# Mutating a nanobody against barrier-to-autointegration factor B-like

The surface that this nanobody covered on its target, barrier-to-autointegration factor B-like from Bilateria, was largely hydrophobic. It comprised one face of a central helix, the C-terminal helix and chain end, and a loop nearer the N-terminus, with charged residues around the rim. All structures and binding outcomes described here were computed, and none was measured.

Target sequence: MSSTSQKHRDFMAEPMGDKPVRCLAGIGDALGKKLEDKGFDKTYVVLGQFLVLKKDEELFREWLKDVCGANIKQARDCFGCLKEWCDAFL

Starting nanobody: QLQLVESGGGLVQAGGSLRLSCTASGSTSFMGWFRQGPGKEREFVASIIISIGEIYYVDSVKGRFTISRDNAKNTLYLQMNSLKSEDTAVYYCAAIARYSSGLYLHWGKGTRVTVSS

Predicted complex (target, then binder):
Amino acid sequence: MSSTSQKHRDFMAEPMGDKPVRCLAGIGDALGKKLEDKGFDKTYVVLGQFLVLKKDEELFREWLKDVCGANIKQARDCFGCLKEWCDAFL
Amino acid sequence: QLQLVESGGGLVQAGGSLRLSCTASGSTSFMGWFRQGPGKEREFVASIIISIGEIYYVDSVKGRFTISRDNAKNTLYLQMNSLKSEDTAVYYCAAIARYSSGLYLHWGKGTRVTVSS
């Protein structure tokens, strides 16, 4: 039994596709809107940034805080979601 | 180590076209294009997830840029049409290789694209 959120499990259930950024674990409507305003409207664009940061959790969390104001839990949830997706689909 | 070699950059007038190429020296699970404009951070442009065949584009290039791949040559192409001055950047090829120790992201040296008005 996973202790991860339902949002995390839903994200992992299928390839990323054209999912909006709010489908990422930890990213709700408010953070999603801020990300969209900066050009990060789709999950695969955030994946791109995750890859630029060499999948480094601390660097990713700082970037997410800077771009949309994510707190530590939100950023950790988002990072874990993307990392697990990469491990499964790449 | 995986090597990535980009080519196809140059100077082009707005509205013009260029085709970028990136050849990988070995097997990859992801290939994509990123770009870094003057004074800007490196940003995602387009990619293909080899394992699932999905192709992604950032909105600003949709309808203008097309990604394609020659599997036999391990070569990723980016056809850039209707170029705009904001497309001026160094374009970097990126690829992920899967090793027993994990996934590793590799970058090319970049190819410069300059779009003049």
């Amino acid at each position: 039994m996973s202790s991860t959120s339902q949002k995390h499990r839903d994200f992992m259930a299928e390839p990323m596709g054209d999912k909006p950024v709010r489908c990422l674990a930890g990213i709700g409507d408010a953070l999603g809107k801020k990300l969209e305003d900066k050009g990060f409207d789709k999950t695969y664009v955030v994946l791109g940034q995750f890859l630029v940061l060499k999948k480094d959790e601390e660097l990713f969390r700082e970037w997410l805080k800077d771009v949309c104001g994510a707190n530590i839990k939100q950023a950790r949830d988002c990072f874990g979601c993307l990392k697990e997706w990469c491990d499964a689909f790449l | 180590q995986l090597q990535l070699v980009e080519s196809g950059g140059g100077l082009v007038q707005a509205g013009g076209s260029l085709r970028l190429s990136c050849t990988a020296s070995g097997s990859t699970s992801f290939m994509g294009w990123f770009r870094q404009g003057p004074g800007k951070e490196r940003e995602f442009v387009a990619s293909i997830i080899i394992s699932i065949g999905e192709i992604y584009y950032v909105d600003s290039v949709k309808g203008r840029f097309t990604i394609s791949r020659d599997n036999a040559k391990n070569t990723l192409y980016l056809q850039m049409n209707s170029l705009k001055s904001e497309d001026t950047a160094v374009y970097y090829c990126a690829a992920i290789a899967r090793y027993s120790s994990g996934l590793y992201l590799h970058w090319g040296k970049g190819t410069r694209v300059t779009v003049s008005s």

In the starting model, the nanobody lay across target Y44, V45, G48, L51 and V52 on the central helix. It also reached target W85, C86, F89 and L90 at the C-terminal end, and P15 and G17 in the loop. Each mutant was made from, and compared with, the best design so far, called the working design.

1. S29I + E54S altered a serine that touched target L90 and a glutamate that lay against target P15 and hydrogen-bonded to the G17 backbone. Once these mutations were in place, the nanobody was predicted to bind far more loosely. It could not be placed reliably on the target. Serine may have been too short to reach the loop, though the bulkier isoleucine could also have contributed.

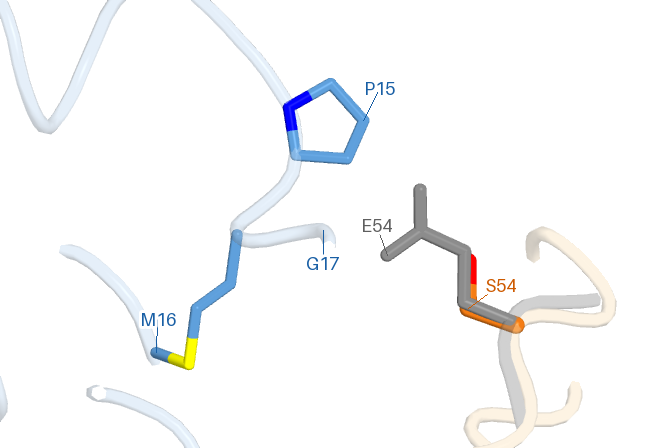
E54S overlaid on the working design's pose near target P15, M16 and G17, with the old side chain gray, the new one orange and target residues blue. Throughout, dashed lines are the polar contacts of just the one model drawn; the description keeps to bonds found in a majority of the models.

2. F30V + Y56M replaced two aromatic residues: F30 rested on target L51, and Y56 on target G17 and Y44. On evaluation, this mutant was expected to bind much more weakly than the working design. No dependable binding geometry emerged. Rings offer broad, rigid packing surfaces, which valine and flexible methionine may together have failed to supply.

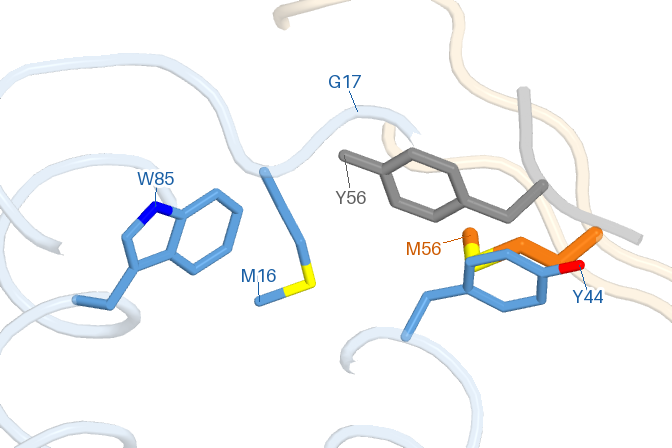
Y56M beside target M16, G17, Y44 and W85.

3. S29G + F30D + L105I changed the serine next to target L90 and two residues in contact with target L51. Scoring suggested far poorer binding, and the model settled on no clear arrangement. Putting a charged aspartate against a hydrophobic leucine was one plausible cost, but its effect could not be separated from the others.

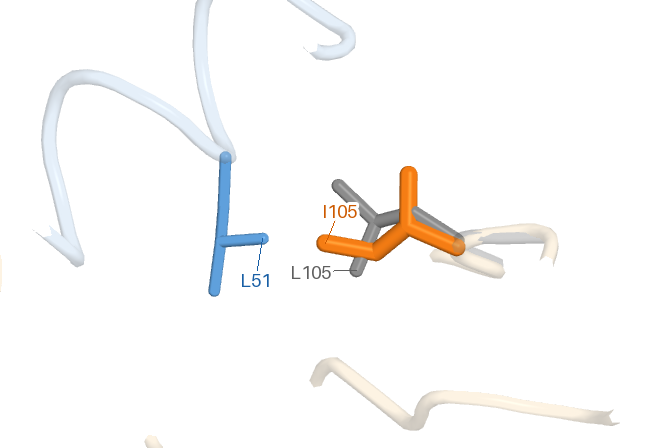
L105I overlaid on the working design's pose, with target L51.

4. I52L + Y56M + R98H involved three sites: I52 nestled among target P15, W85 and F89, Y56 met target G17 and Y44, and R98 hydrogen-bonded to the target L90 backbone. The modelled interface was plausibly much less stable afterward. Its geometry was too uncertain to reveal a cause, although even leucine, an isomer of isoleucine, branches differently and can fit a pocket poorly.

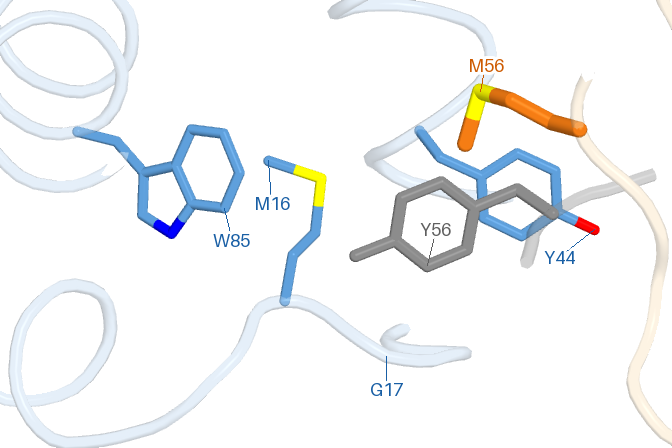
Y56M with target M16, G17, Y44 and W85 around it.

5. I49V + S51R + G102E changed an isoleucine touching target W85 and L90, a serine hydrogen-bonded to the target F89 backbone, and a glycine with no lasting contact. Introducing them improved predicted binding, and this mutant became the working design. V49 kept the L90 contact, R51 lay along F89 and hydrogen-bonded to the target A88 backbone, and E102 formed a salt bridge with target K55. Nanobody Y104 also gained target K54. These additions probably outweighed the costs, which included R98 losing its bond to L90 and nanobody K62 approaching the like-charged target K42.

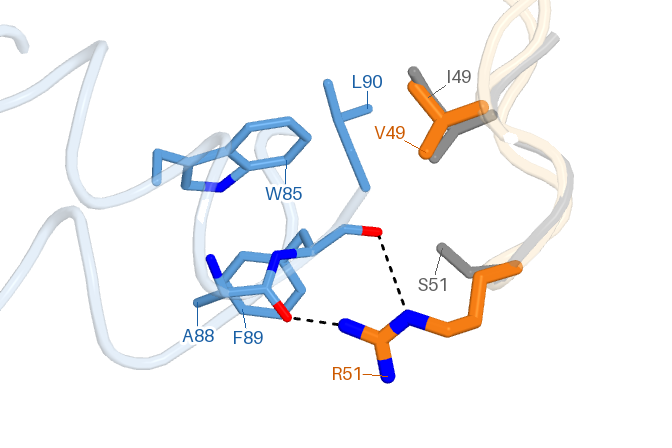
I49V and S51R near target W85, A88, F89 and L90.

6. Y56M + I96F exchanged a tyrosine against target Y44 and an isoleucine against target L51. Within the binding region, this pair strongly disfavored computed binding. M56 still touched Y44, and F96 spread across target L51, K55 and L90. Other contacts shifted both ways, with nanobody I52 losing target W85 and L103 losing target C86. The larger ring may have displaced useful packing, or methionine may have been a poor substitute for tyrosine.

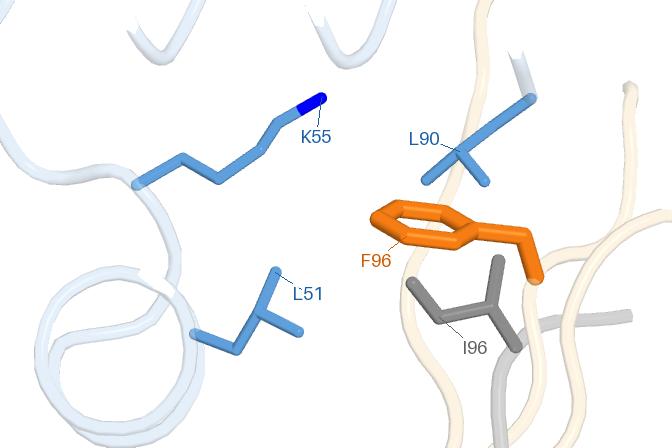
I96F among target L51, K55 and L90.

7. R51S + E54S + E102G shortened the side chains that engaged target A88 and F89, the P15 and G17 loop, and K55, respectively. With these substitutions, the nanobody was modelled as binding much more loosely, with no trustworthy placement. Two mutations restored starting residues, so the mutant presumably surrendered their recent gains while also weakening its hold on the loop.

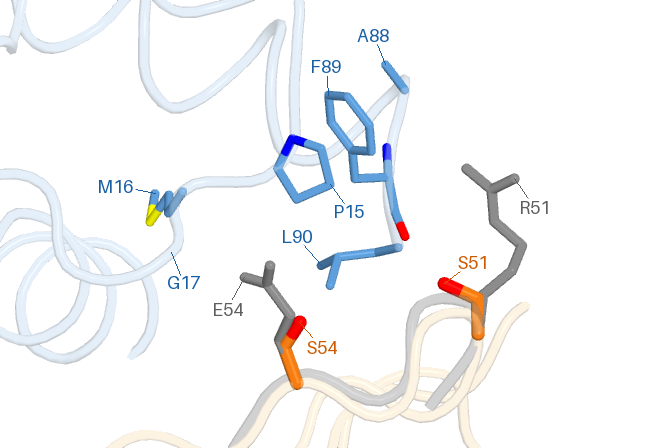
R51S and E54S overlaid on the working design's pose, with target P15, M16, G17, A88, F89 and L90.

8. R51Q + Y104W replaced the arginine at target A88 and F89 and the tyrosine against target K54. When evaluated, the mutant was predicted to bind far more weakly than the working design. Its contacts could not be assigned. Glutamine lacks arginine's reach and charge, and tryptophan needs more room than tyrosine, so either could have been responsible.

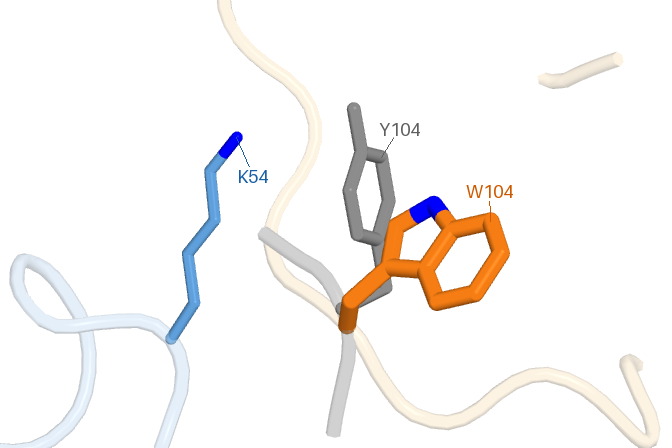
Y104W overlaid on the working design's pose beside target K54.

9. R51T + Y56L + L105I altered the nanobody's contacts with target A88 and F89, with Y44, and with L51, respectively. Scoring pointed to much poorer binding and left the orientation unresolved. Threonine and isoleucine both branch close to the backbone, which may have been awkward here, and leucine removed a ring from beside Y44.

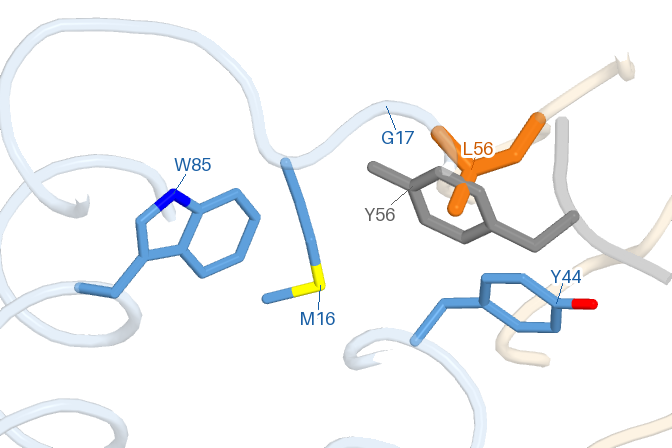
Y56L near target M16, G17, Y44 and W85.

10. S29I + V49I + E54S enlarged two residues touching target L90 and shortened the glutamate at target P15 and G17. The resulting interface was predicted to be far less stable, and no convincing complex formed. Isoleucine had fitted at position 49 in the starting design, so suspicion fell more on S29I and E54S, the pair from the first mutant.

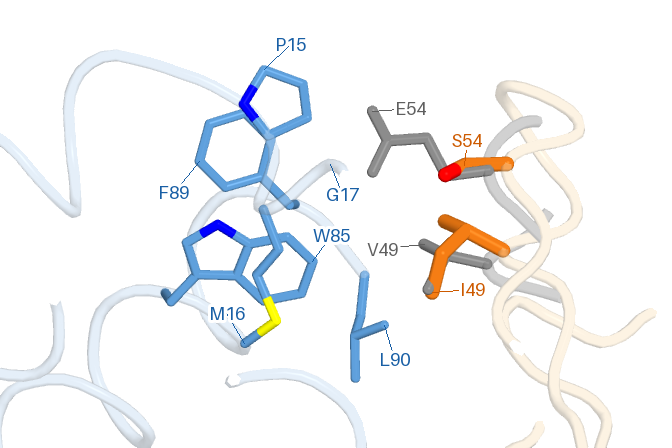
V49I and E54S overlaid on the working design's pose, with target P15, M16, G17, W85, F89 and L90.

11. R51F + E54I put hydrophobic residues where arginine had hydrogen-bonded to the target A88 backbone and glutamate to that of G17. Introducing the pair brought a steep decline in expected binding, without a well-defined binding mode. Neither new side chain could make those bonds, which suggested that hydrophobic bulk near target F89 and P15 was not enough.

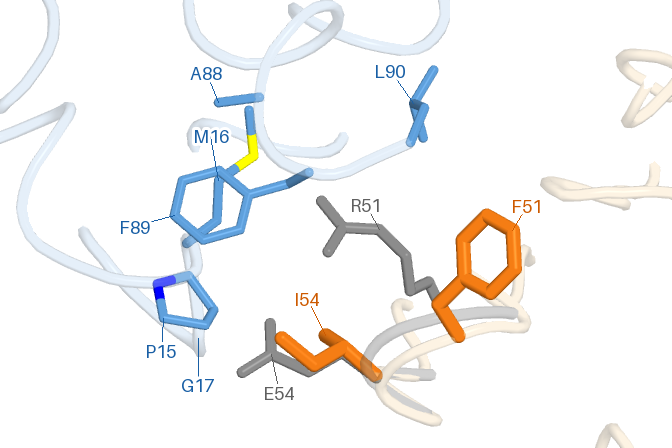
R51F and E54I overlaid on the working design's pose, with target P15, M16, G17, A88, F89 and L90.

12. R51V + Y56F + L103V changed the arginine at target A88 and F89, the tyrosine at target Y44, and a leucine then touching target F50, K55 and C86. The combination heavily disfavored binding in the model, which could not position the nanobody with confidence. Y56F removed only a hydroxyl, while both valines shortened reach, so several losses may have accumulated.

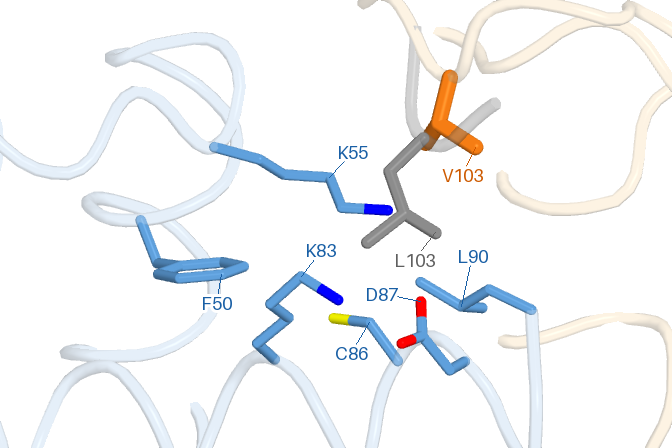
L103V among target F50, K55, K83, C86, D87 and L90.

13. S29N + I52V modified the serine beside target L90 and the isoleucine among target P15, W85 and F89. Once it carried this pair, the nanobody was expected to bind far more loosely. N29 retained L90, but V52 only grazed F89 and no longer reached P15 or W85. An underfilled pocket was the likelier explanation, and renewed contacts from nanobody Y56 to target G17 and L103 to target L90 did not compensate.

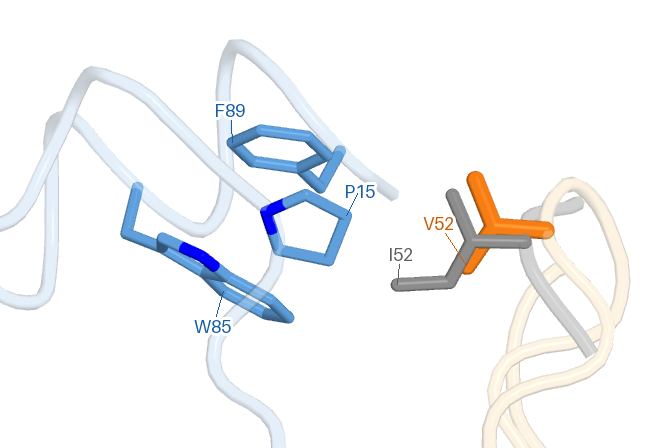
I52V beside target P15, W85 and F89.

14. R51F + Y104K + L105M replaced residues that met target A88 and F89, K54, and L51, respectively. Evaluation predicted much weaker binding than for the working design and gave no reliable structure. Phenylalanine could not reproduce arginine's hydrogen bond, and the new lysine may have been repelled by target K54 and K55.

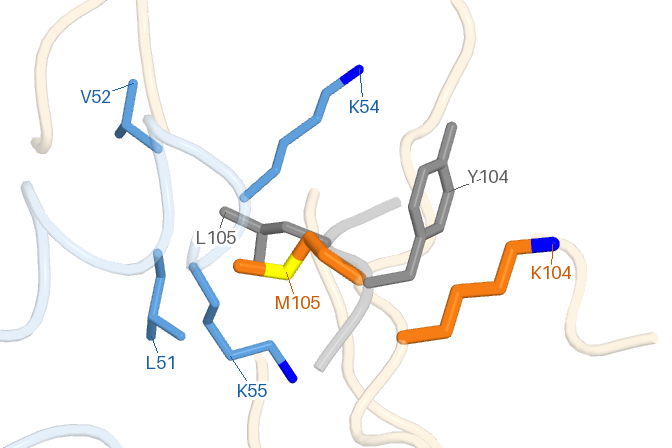
L105M and Y104K near target L51, V52, K54 and K55.

15. Y99R + L105D changed a tyrosine with no persistent target contact and the leucine resting on target L51. Scoring suggested far better binding, and this mutant became the working design. R99 made no stable contact either, but D105 formed a salt bridge with target K55. Nanobody F34, R42 and F44 gained contacts with target L51, V52 and G48, respectively, while F44 lost V45. Nanobody K62 lost both its salt bridge with target D18 and its unfavorable proximity to target K42. The new charge pairing and reseating on the helix plausibly explained the gain, although an indirect role for R99 remained possible.

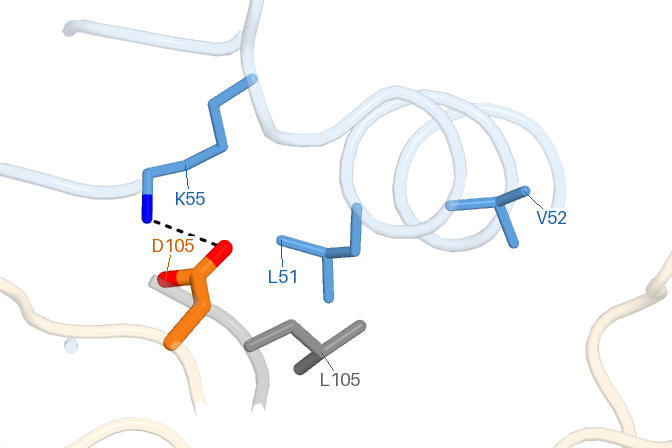
L105D beside target L51, V52 and K55.

16. I52S + D105L replaced the isoleucine in the pocket of target P15, W85 and F89, and the aspartate paired with target K55. The computed interface was plausibly far less stable, and its arrangement was uncertain. Leucine could not keep the salt bridge, and a small polar serine probably left the hydrophobic pocket unfilled.

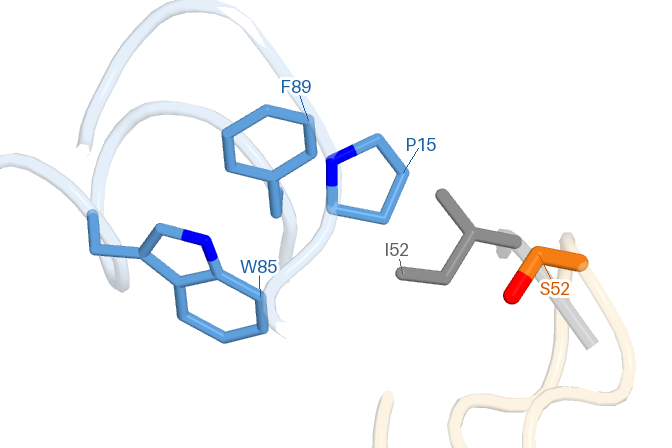
I52S overlaid on the working design's pose, with target P15, W85 and F89.

17. R51Y + R98H exchanged two arginines that by then hydrogen-bonded to the target backbone: R51 at A88 and L90, while lying along F89, and R98 at D87 and L90. Introducing them gave a large drop in predicted binding. Y51 merely brushed F89, and H98 kept only the bond to L90. The end of a helix exposes carbonyl oxygens, which long, positively charged arginines probably satisfied better than either ring.

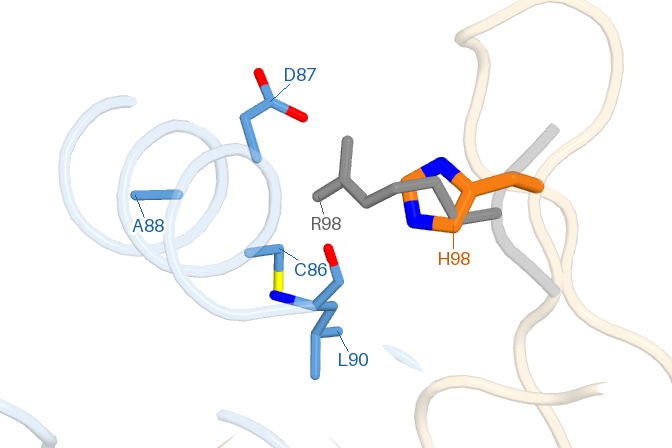
R98H near target C86, D87, A88 and L90.

18. V49L + L103H + D105Q altered the valine on target L90, the leucine on target C86 and L90, and the aspartate bridging to target K55. These mutations sharply disfavored modelled binding, and no credible placement was found. Neutral glutamine could not form a salt bridge, while the other two changes may have disturbed packing around L90.

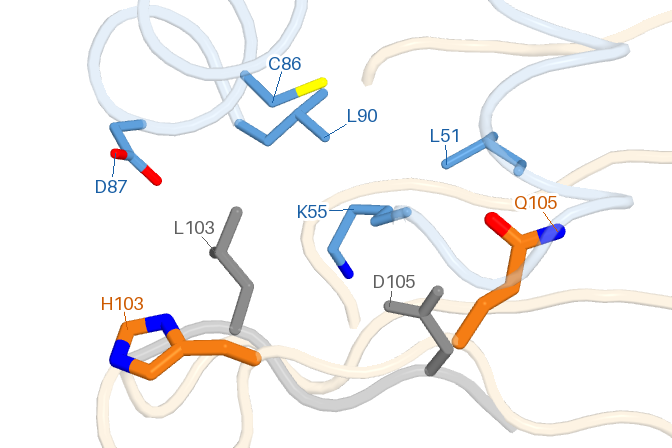
L103H and D105Q overlaid on the working design's pose, with target L51, K55, C86, D87 and L90.

The best design overall was mutant 15, which carried I49V + S51R + G102E from mutant 5 together with Y99R + L105D. It was predicted to bind far better than the starting nanobody, and its interface was modelled with confidence.

Final nanobody: QLQLVESGGGLVQAGGSLRLSCTASGSTSFMGWFRQGPGKEREFVASIVIRIGEIYYVDSVKGRFTISRDNAKNTLYLQMNSLKSEDTAVYYCAAIARRSSELYDHWGKGTRVTVSS

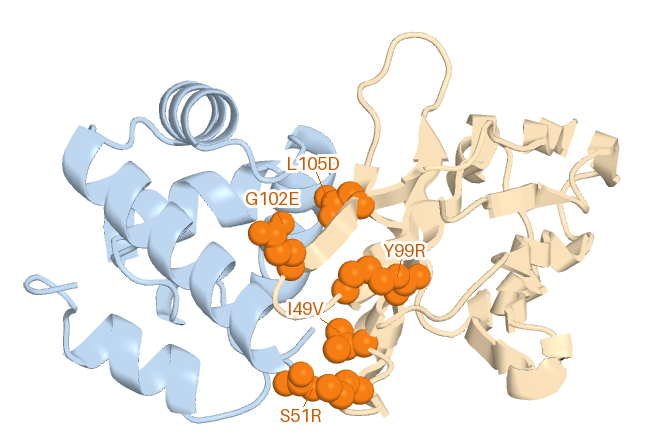
The whole final complex, with the target pale blue, the nanobody pale orange and side chains that differ from the start as orange spheres.

The predictions favored a binder that covered the target's central helix with aromatic and aliphatic side chains. Nanobody F30, F34, F44, Y56, I96 and W107 lay over target Y44, G48, L51 and V52, while nanobody K62 and the Y57 backbone hydrogen-bonded to Y44. Nanobody I52 filled the pocket of target P15, W85 and F89, and S29, V49 and L103 gathered around target L90.

Around that core, the predictions favored polar side chains matched to the rim: arginines at nanobody positions 51 and 98 for the target's C-terminal backbone, glutamate at 54 for the target G17 backbone, and an acidic residue near target K55. Both predicted improvements included a salt bridge to that lysine, first from E102 and, in the final design, from D105 instead.

The predictions disfavored mutants that shrank or reshaped nanobody I52, replaced E54, Y56 or either of those arginines, enlarged I96, or removed the acidic partner of target K55. Every mutant combined several mutations, so these preferences for individual positions remained inferences.